The target is a DUF86 domain-containing protein from Cetobacterium.

Target sequence: MKHRDDLVYVEHMIDSIESVYKFIGDKTFKEFKDDDLVVSGVIRKLEILGEASSKVSDNIKLRCPNIEWRILKDFRNYLIHQYFGVDVATVWEAIQTDMPILKEKLLELREVLIQEKENKL

Starting binder: QPNFTDEDLEFLIRSTEEALEEAQAGAEAAARSGDPGAAEREMRFRMRVSRLSQDLYLFRRRLSRQRQ

Co-folded model of the target and the binder:
Amino acid sequence: MKHRDDLVYVEHMIDSIESVYKFIGDKTFKEFKDDDLVVSGVIRKLEILGEASSKVSDNIKLRCPNIEWRILKDFRNYLIHQYFGVDVATVWEAIQTDMPILKEKLLELREVLIQEKENKL
Amino acid sequence: QPNFTDEDLEFLIRSTEEALEEAQAGAEAAARSGDPGAAEREMRFRMRVSRLSQDLYLFRRRLSRQRQ
Repeated sequence: MKHRDDLVYVEHMIDSIESVYKFIGDKTFKEFKDDDLVVSGVIRKLEILGEASSKVSDNIKLRCPNIEWRILKDFRNYLIHQYFGVDVATVWEAIQTDMPILKEKLLELREVLIQEKENKL
Repeated sequence: QPNFTDEDLEFLIRSTEEALEEAQAGAEAAARSGDPGAAEREMRFRMRVSRLSQDLYLFRRRLSRQRQ
């Protein structure tokens, strides 16, 4: 029974997404693309997001098929192994379109996990 | 200029140092394997992570000087 680690990893995923938004702030795409340290920090947080998602138990993943667990792992692998540098436009698009939806789903999952933990205490 | 808090910066530095250690081990293993394609891919990853580590360290040093 994997009763405590899933909440920690879900919280790490949420924290990583929030850091991405904070690092970007009010930047336009051009401002983001031209700030190498911010781009690198965002990519690192996206890698951490994927790593944390891979540590979530299979039990949780089966209960939450609306979260694209396999895509998160595949995106991390893409970010890590890109020969010619990461396509910054692809990163930007994922942040603008996919991340808000993922965050909503993770917040709902976190609430479920908190409630289950409280019911066992 | 990044708006990294001290906590963000510490986390990025630590996680990047861990990734660098993993990248170094991966590059060494790939080199011993005799697969030059794997060795080149791991070396490129190591170089990128090493660059990020240096940039984060310099940024932290710059912040420390601004606060003195």

All structures and binding effects described here are computational predictions; none was measured in a laboratory.

Problem: If we introduce Phe59→Trp, should we expect the binder to improve?

Solution: No, expect a decline. Neither this helix 2 mutant nor the starting binder is placed on the target with confidence, so contacts cannot explain why. The start remains the incumbent, the best design so far.

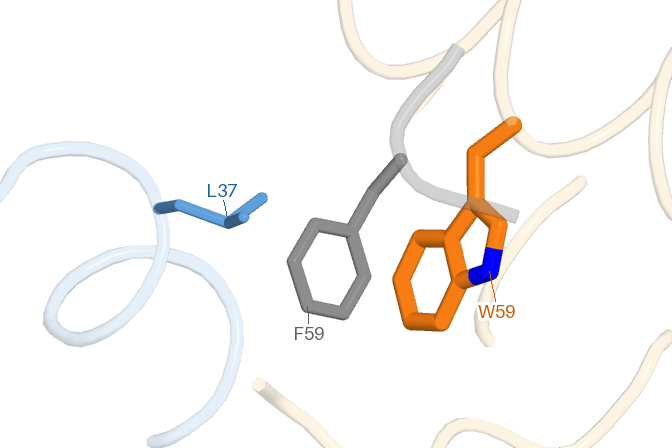
Phe59→Trp near target Leu37, with the old side chain gray, the new one orange and the target's residues blue. These views use one predicted model apiece and draw its polar contacts as dashes; the description keeps to bonds found in a majority of the models.

Problem: Does Ser15→Val make the binder stick better?

Solution: No, predicted binding is worse. Valine replaces a small polar side chain on helix 1 with a branched, oily one, and the docking stays too uncertain to interpret.

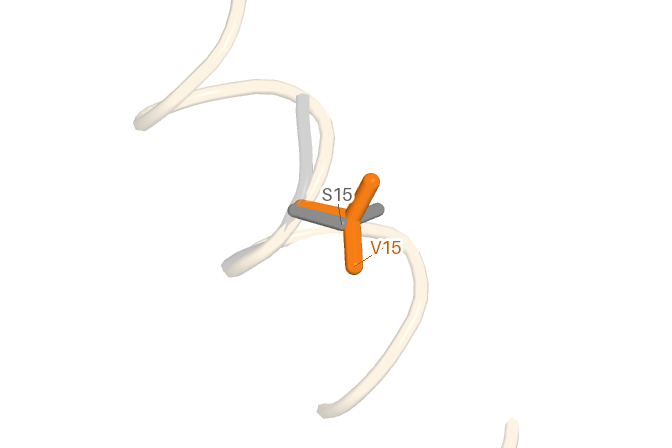
Ser15→Val, with the old binder laid onto the new pose and no target residue close enough to draw.

Problem: What happens to affinity with Phe4→Leu/Ser15→Leu?

Solution: Predicted affinity falls. With leucines in the N-terminal loop and helix 1, the binder still has no reliable position, and neither mutation can be blamed individually.

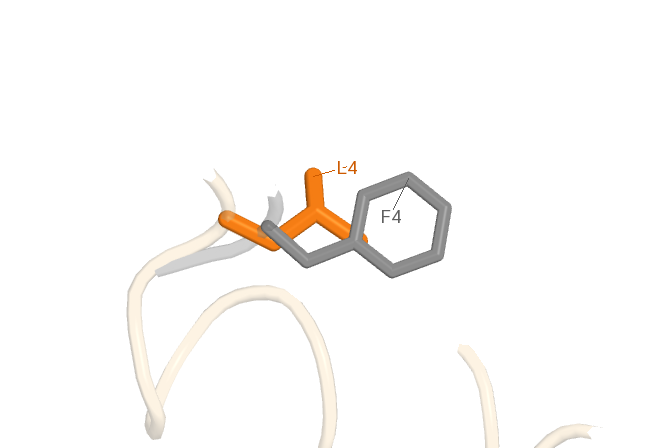
Phe4→Leu, with the old binder laid onto the new pose and no target residue within drawing range.

Problem: Is the binder improved by Leu12→Glu/Arg48→Val?

Solution: It appears not; modelled binding worsens. Helix 1 gains a charge and helix 2 loses one, but no trustworthy complex emerges to show which matters.

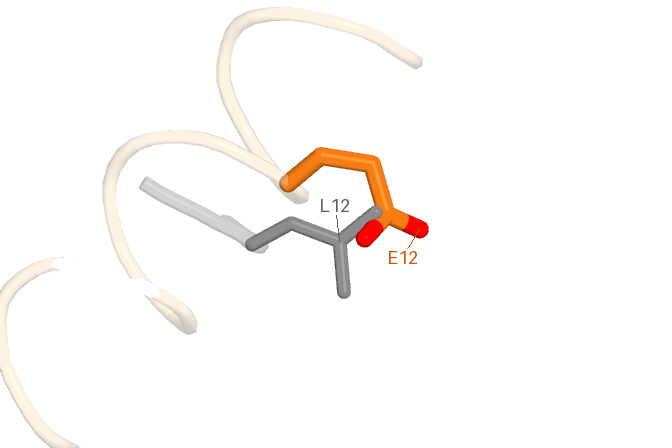
Leu12→Glu, with the old binder laid onto the new pose and no target residue near enough to show.

Problem: Should we expect an improvement from Phe4→Ile?

Solution: Yes, improvement is expected. The binder now docks convincingly, with Ile4 nestled against the target's Phe23, Leu37 and Val38. A compact, branched side chain may fit this hydrophobic patch better than a ring. The earlier Leu4 came with a second mutation, so it is no clean comparison. This mutant becomes the incumbent.

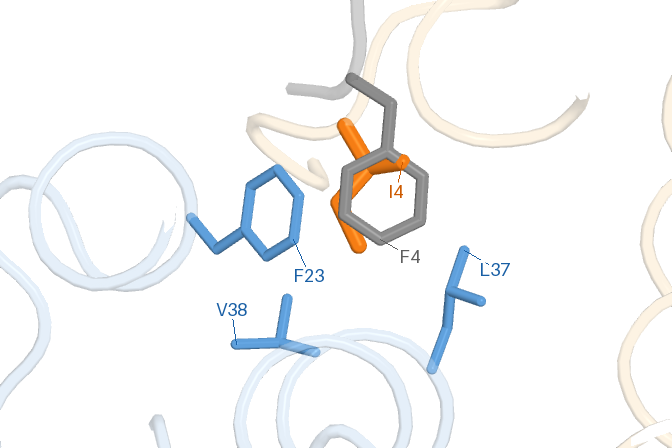
Phe4→Ile beside target Phe23, Leu37 and Val38.

Problem: Does Asp8→Leu help the binder hold on to the target?

Solution: No, computed binding is worse. Asp8, on helix 1, forms a salt bridge with target Lys22 and rests against target Phe23. Leucine cannot pair with lysine's charge, which may be why the docking turns uncertain.

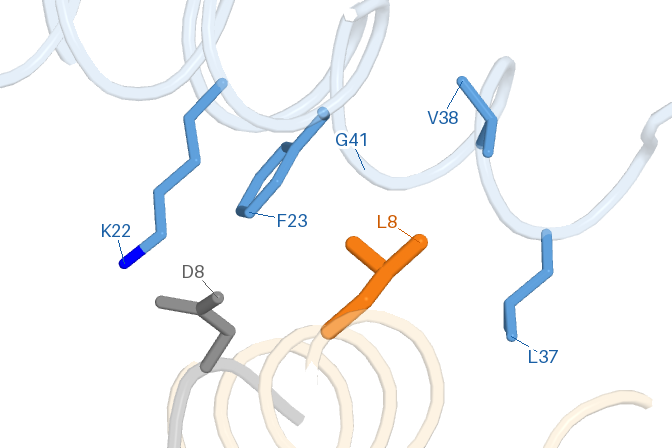
Asp8→Leu with target Lys22, Phe23, Leu37, Val38 and Gly41.

Problem: How does affinity respond to Asp6→Thr/Met43→Glu?

Solution: Predicted affinity rises sharply. Neither position, on helices 1 and 2 respectively, touches the target consistently before or after, but other contacts shift. The binder's Met47 now meets target Tyr83, and its Arg51 forms a salt bridge with target Glu47, although its Arg48 comes close to the like-charged target Arg44.

Meanwhile, binder Phe45 leaves target Ile80, and target Arg44 loses both its contact with binder Leu52 and a backbone hydrogen bond with binder Ser15. Helix 2 may have reseated, but neither mutation can take the credit alone. Both join the incumbent.

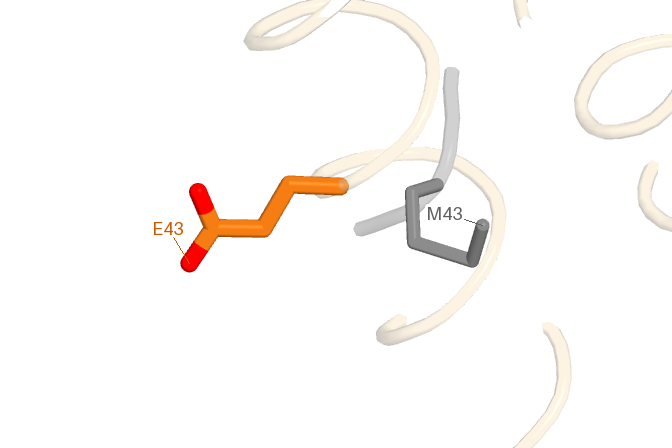
Met43→Glu, with the old binder laid onto the new pose and no target residue close enough to appear.

Problem: Is this incumbent improved by Phe59→Trp?

Solution: It appears not; modelled binding worsens greatly. Both rings lie against the target's Leu37, Ser40 and Gly41. Binder Ser15 regains its backbone hydrogen bond with target Arg44, but binder Asp55 and Leu58 lose their packing against target Ser40 and Asp36, respectively. The larger ring may prop this end of helix 2 away from the surface.

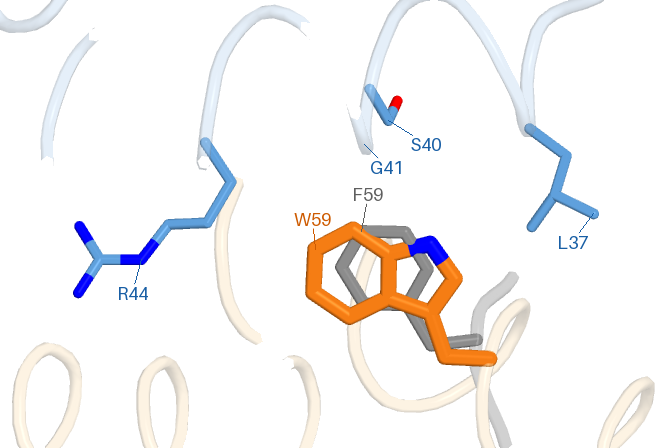
Phe59→Trp with target Leu37, Ser40, Gly41 and Arg44.

Problem: If we introduce Ser15→Met, should the binder improve?

Solution: No, expect a steep decline. Ser15 hydrogen-bonds to target Arg44, whereas the mutant cannot be placed reliably. Methionine lacks the hydroxyl and needs more room, and either could contribute.

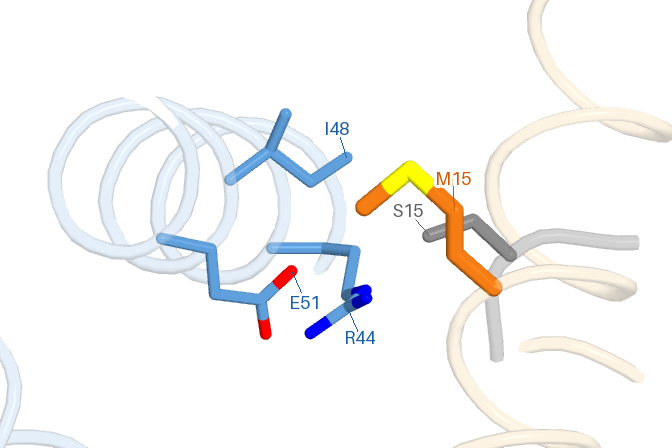
Ser15→Met, with the mutant laid onto the earlier design's pose near target Arg44, Ile48 and Glu51.

Problem: Does Asp55→Gln make the binder stick better?

Solution: No, predicted binding is far worse. Asp55, on helix 2, sits against target Ser40 and hydrogen-bonds to it; with glutamine the docking becomes doubtful. Glutamine can also form hydrogen bonds, so aspartate's shorter reach or its charge probably matters.

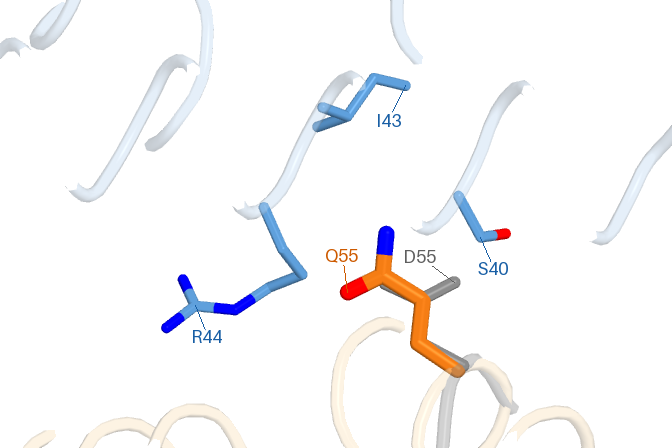
Asp55→Gln with target Ser40, Ile43 and Arg44.

Problem: What happens to affinity with Asp8→Ala?

Solution: Computed affinity falls sharply. Alanine still touches target Phe23, but the salt bridge to target Lys22 is gone. Small and large nonpolar replacements both do worse here, which points to the negative charge as the useful feature.

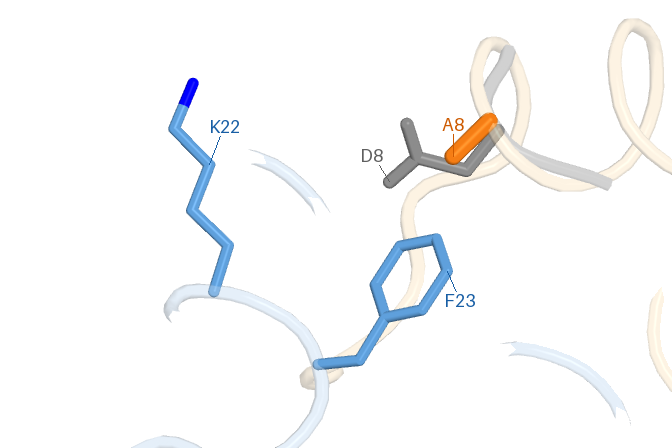
Asp8→Ala beside target Lys22 and Phe23.

Problem: Is the binder improved by Arg51→Val/Phe59→Arg?

Solution: It appears not; modelled binding is much worse, and the binder's position becomes uncertain. The pair removes the charge that meets target Glu47 and replaces the ring on target Leu37, Ser40 and Gly41 with a charged side chain. Either could be costly.

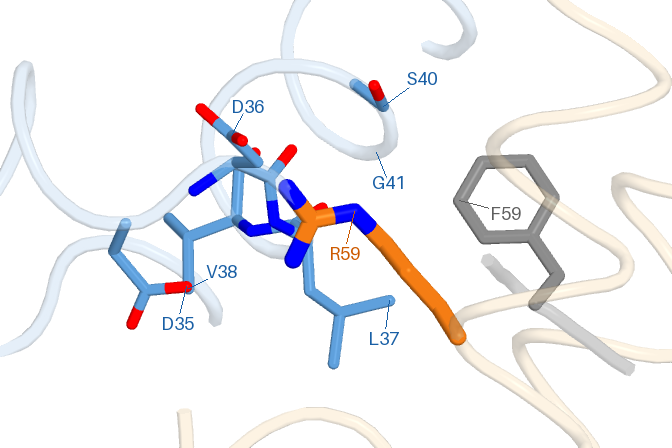
Phe59→Arg, with the mutant laid onto the earlier design's pose near target Asp35, Asp36, Leu37, Val38, Ser40 and Gly41.

Problem: Should we expect an improvement from Asn3→Val/Met47→Asp?

Solution: No, expect a large decline. In the incumbent, loop residue Asn3 leans on target Phe23 and hydrogen-bonds to its backbone, while Met47 lies against target Tyr83. The mutant has no dependable placement. Valine's side chain cannot make that bond, and aspartate is a poor partner for an aromatic face, but the two effects cannot be separated.

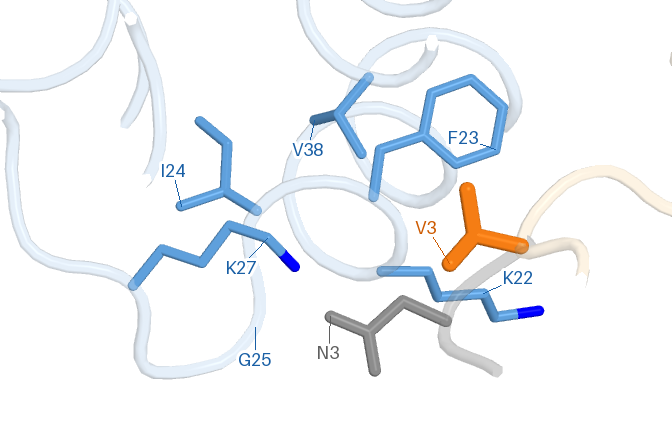
Asn3→Val with target Lys22, Phe23, Ile24, Gly25, Lys27 and Val38.

Problem: Does Arg48→Tyr give the binder a better grip?

Solution: Yes, predicted binding improves. Arg48, on helix 2, pairs with target Glu47 and touches target Ile80, but sits near the positive target Arg44. Tyrosine hydrogen-bonds to that glutamate and fits against both it and the isoleucine. Removing the repulsion while keeping a polar link probably outweighs the lost salt bridge. This mutant becomes the incumbent.

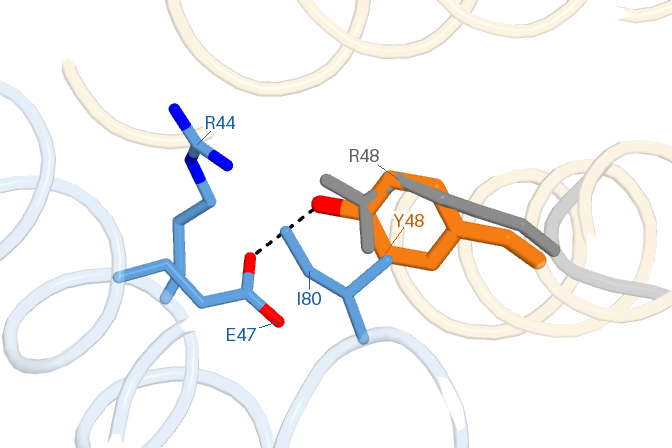
Arg48→Tyr with target Arg44, Glu47 and Ile80.

Problem: What does Asn3→Arg do to affinity?

Solution: Predicted affinity holds steady. The hydrogen bond to the backbone of target Phe23 disappears, but arginine still touches that residue, reaches target Gly25 and forms a salt bridge with target Asp26. The trade seems about even, and the incumbent keeps Asn3.

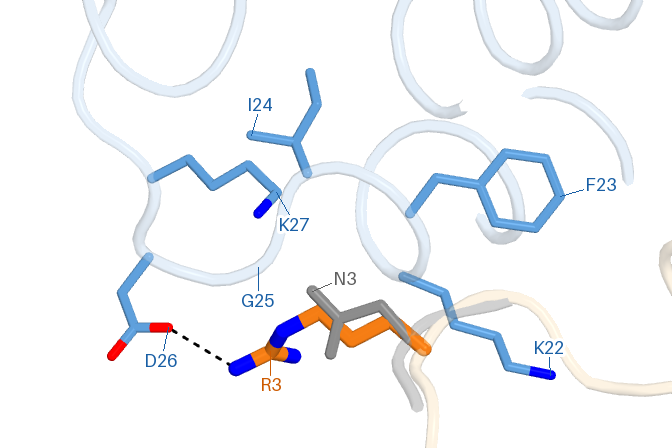
Asn3→Arg with target Lys22, Phe23, Ile24, Gly25, Asp26 and Lys27.

Problem: Is the binder improved by Met47→Leu?

Solution: It appears not; modelled binding hardly changes. Leucine lies against target Tyr83 as methionine does, suggesting that either hydrophobic side chain serves. Met47 stays.

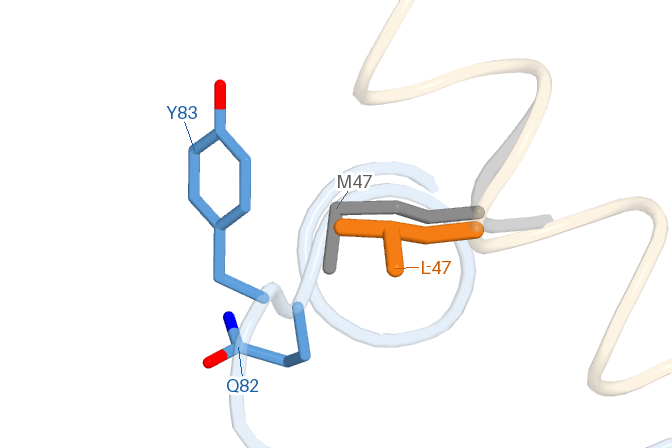
Met47→Leu beside target Gln82 and Tyr83.

Problem: If we introduce Ser15→Leu, should we expect better binding?

Solution: No, expect a decline. Leucine reaches target Ile48, but serine's hydrogen bond to target Arg44 gives way to a backbone one, and binder Leu12 loses contact with target Gly41. Together with the valine and methionine mutants, this suggests that the position suits a small polar residue.

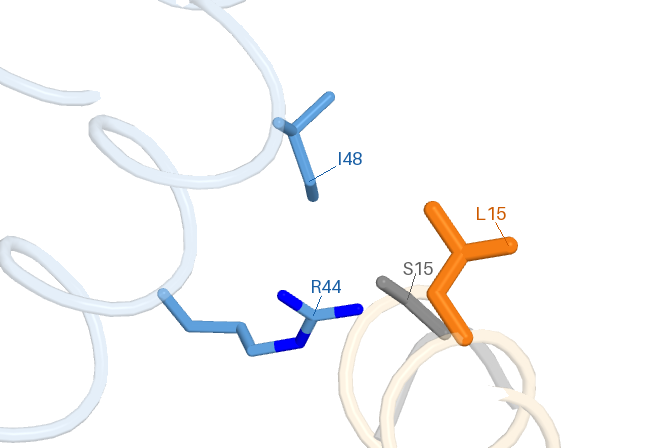
Ser15→Leu with target Arg44 and Ile48.

Problem: Does Met47→Val/Arg62→Tyr make the binder stick better?

Solution: No, computed binding stays roughly where it was. Val47 still meets target Tyr83. On helix 2, Tyr62 keeps arginine's contact with target Leu37 and adds a hydrogen bond to target Asp36, while binder Asp55 loses its packing against target Ser40. Gains and losses may cancel, and neither mutation is kept.

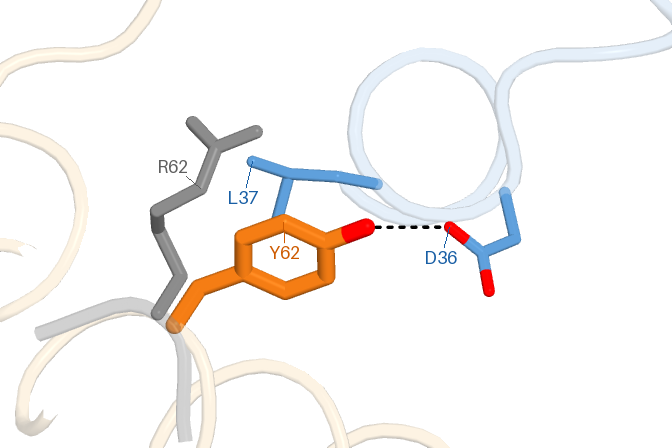
Arg62→Tyr beside target Asp36 and Leu37.

The best design overall carries Phe4→Ile/Asp6→Thr/Met43→Glu/Arg48→Tyr. It has a confidently modelled interface and is predicted to bind far better than the start.

Final binder: QPNITTEDLEFLIRSTEEALEEAQAGAEAAARSGDPGAAEREERFRMYVSRLSQDLYLFRRRLSRQRQ

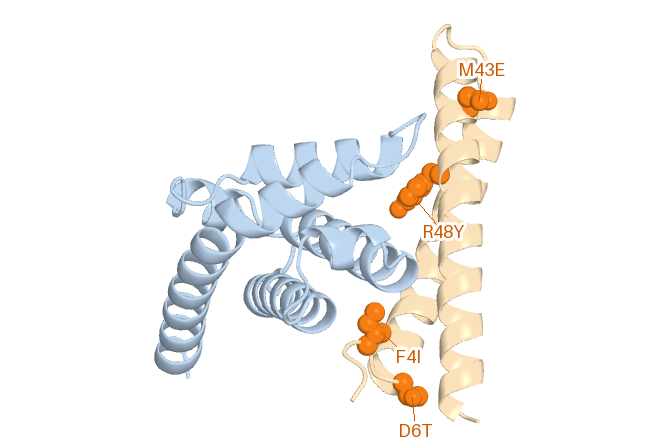
The whole final complex, with the target pale blue, the binder pale orange and the side chains that differ from the start as orange spheres.

Against this target, the predictions favor hydrophobic side chains of the right size: binder Ile4 on the target's Phe23, Leu37 and Val38, and binder Phe59, rather than tryptophan, over its Leu37, Ser40 and Gly41. The binder's Phe11 and Leu12 add packing along helix 1. Binder position 47 accepts methionine or leucine against target Tyr83, which binder Glu43 and Arg44 also touch in the final model. Position 3 works with asparagine or arginine.

The favored polar contacts run from binder Asp8 to target Lys22, binder Ser15 to target Arg44, binder Asp55 to target Ser40, and binder Arg51 and Tyr48 to target Glu47. The predictions argue against removing the acid at binder position 8, putting oily residues at 15, swapping the aspartate at 55 for glutamine, or leaving a positive charge at 48 beside the target's Arg44.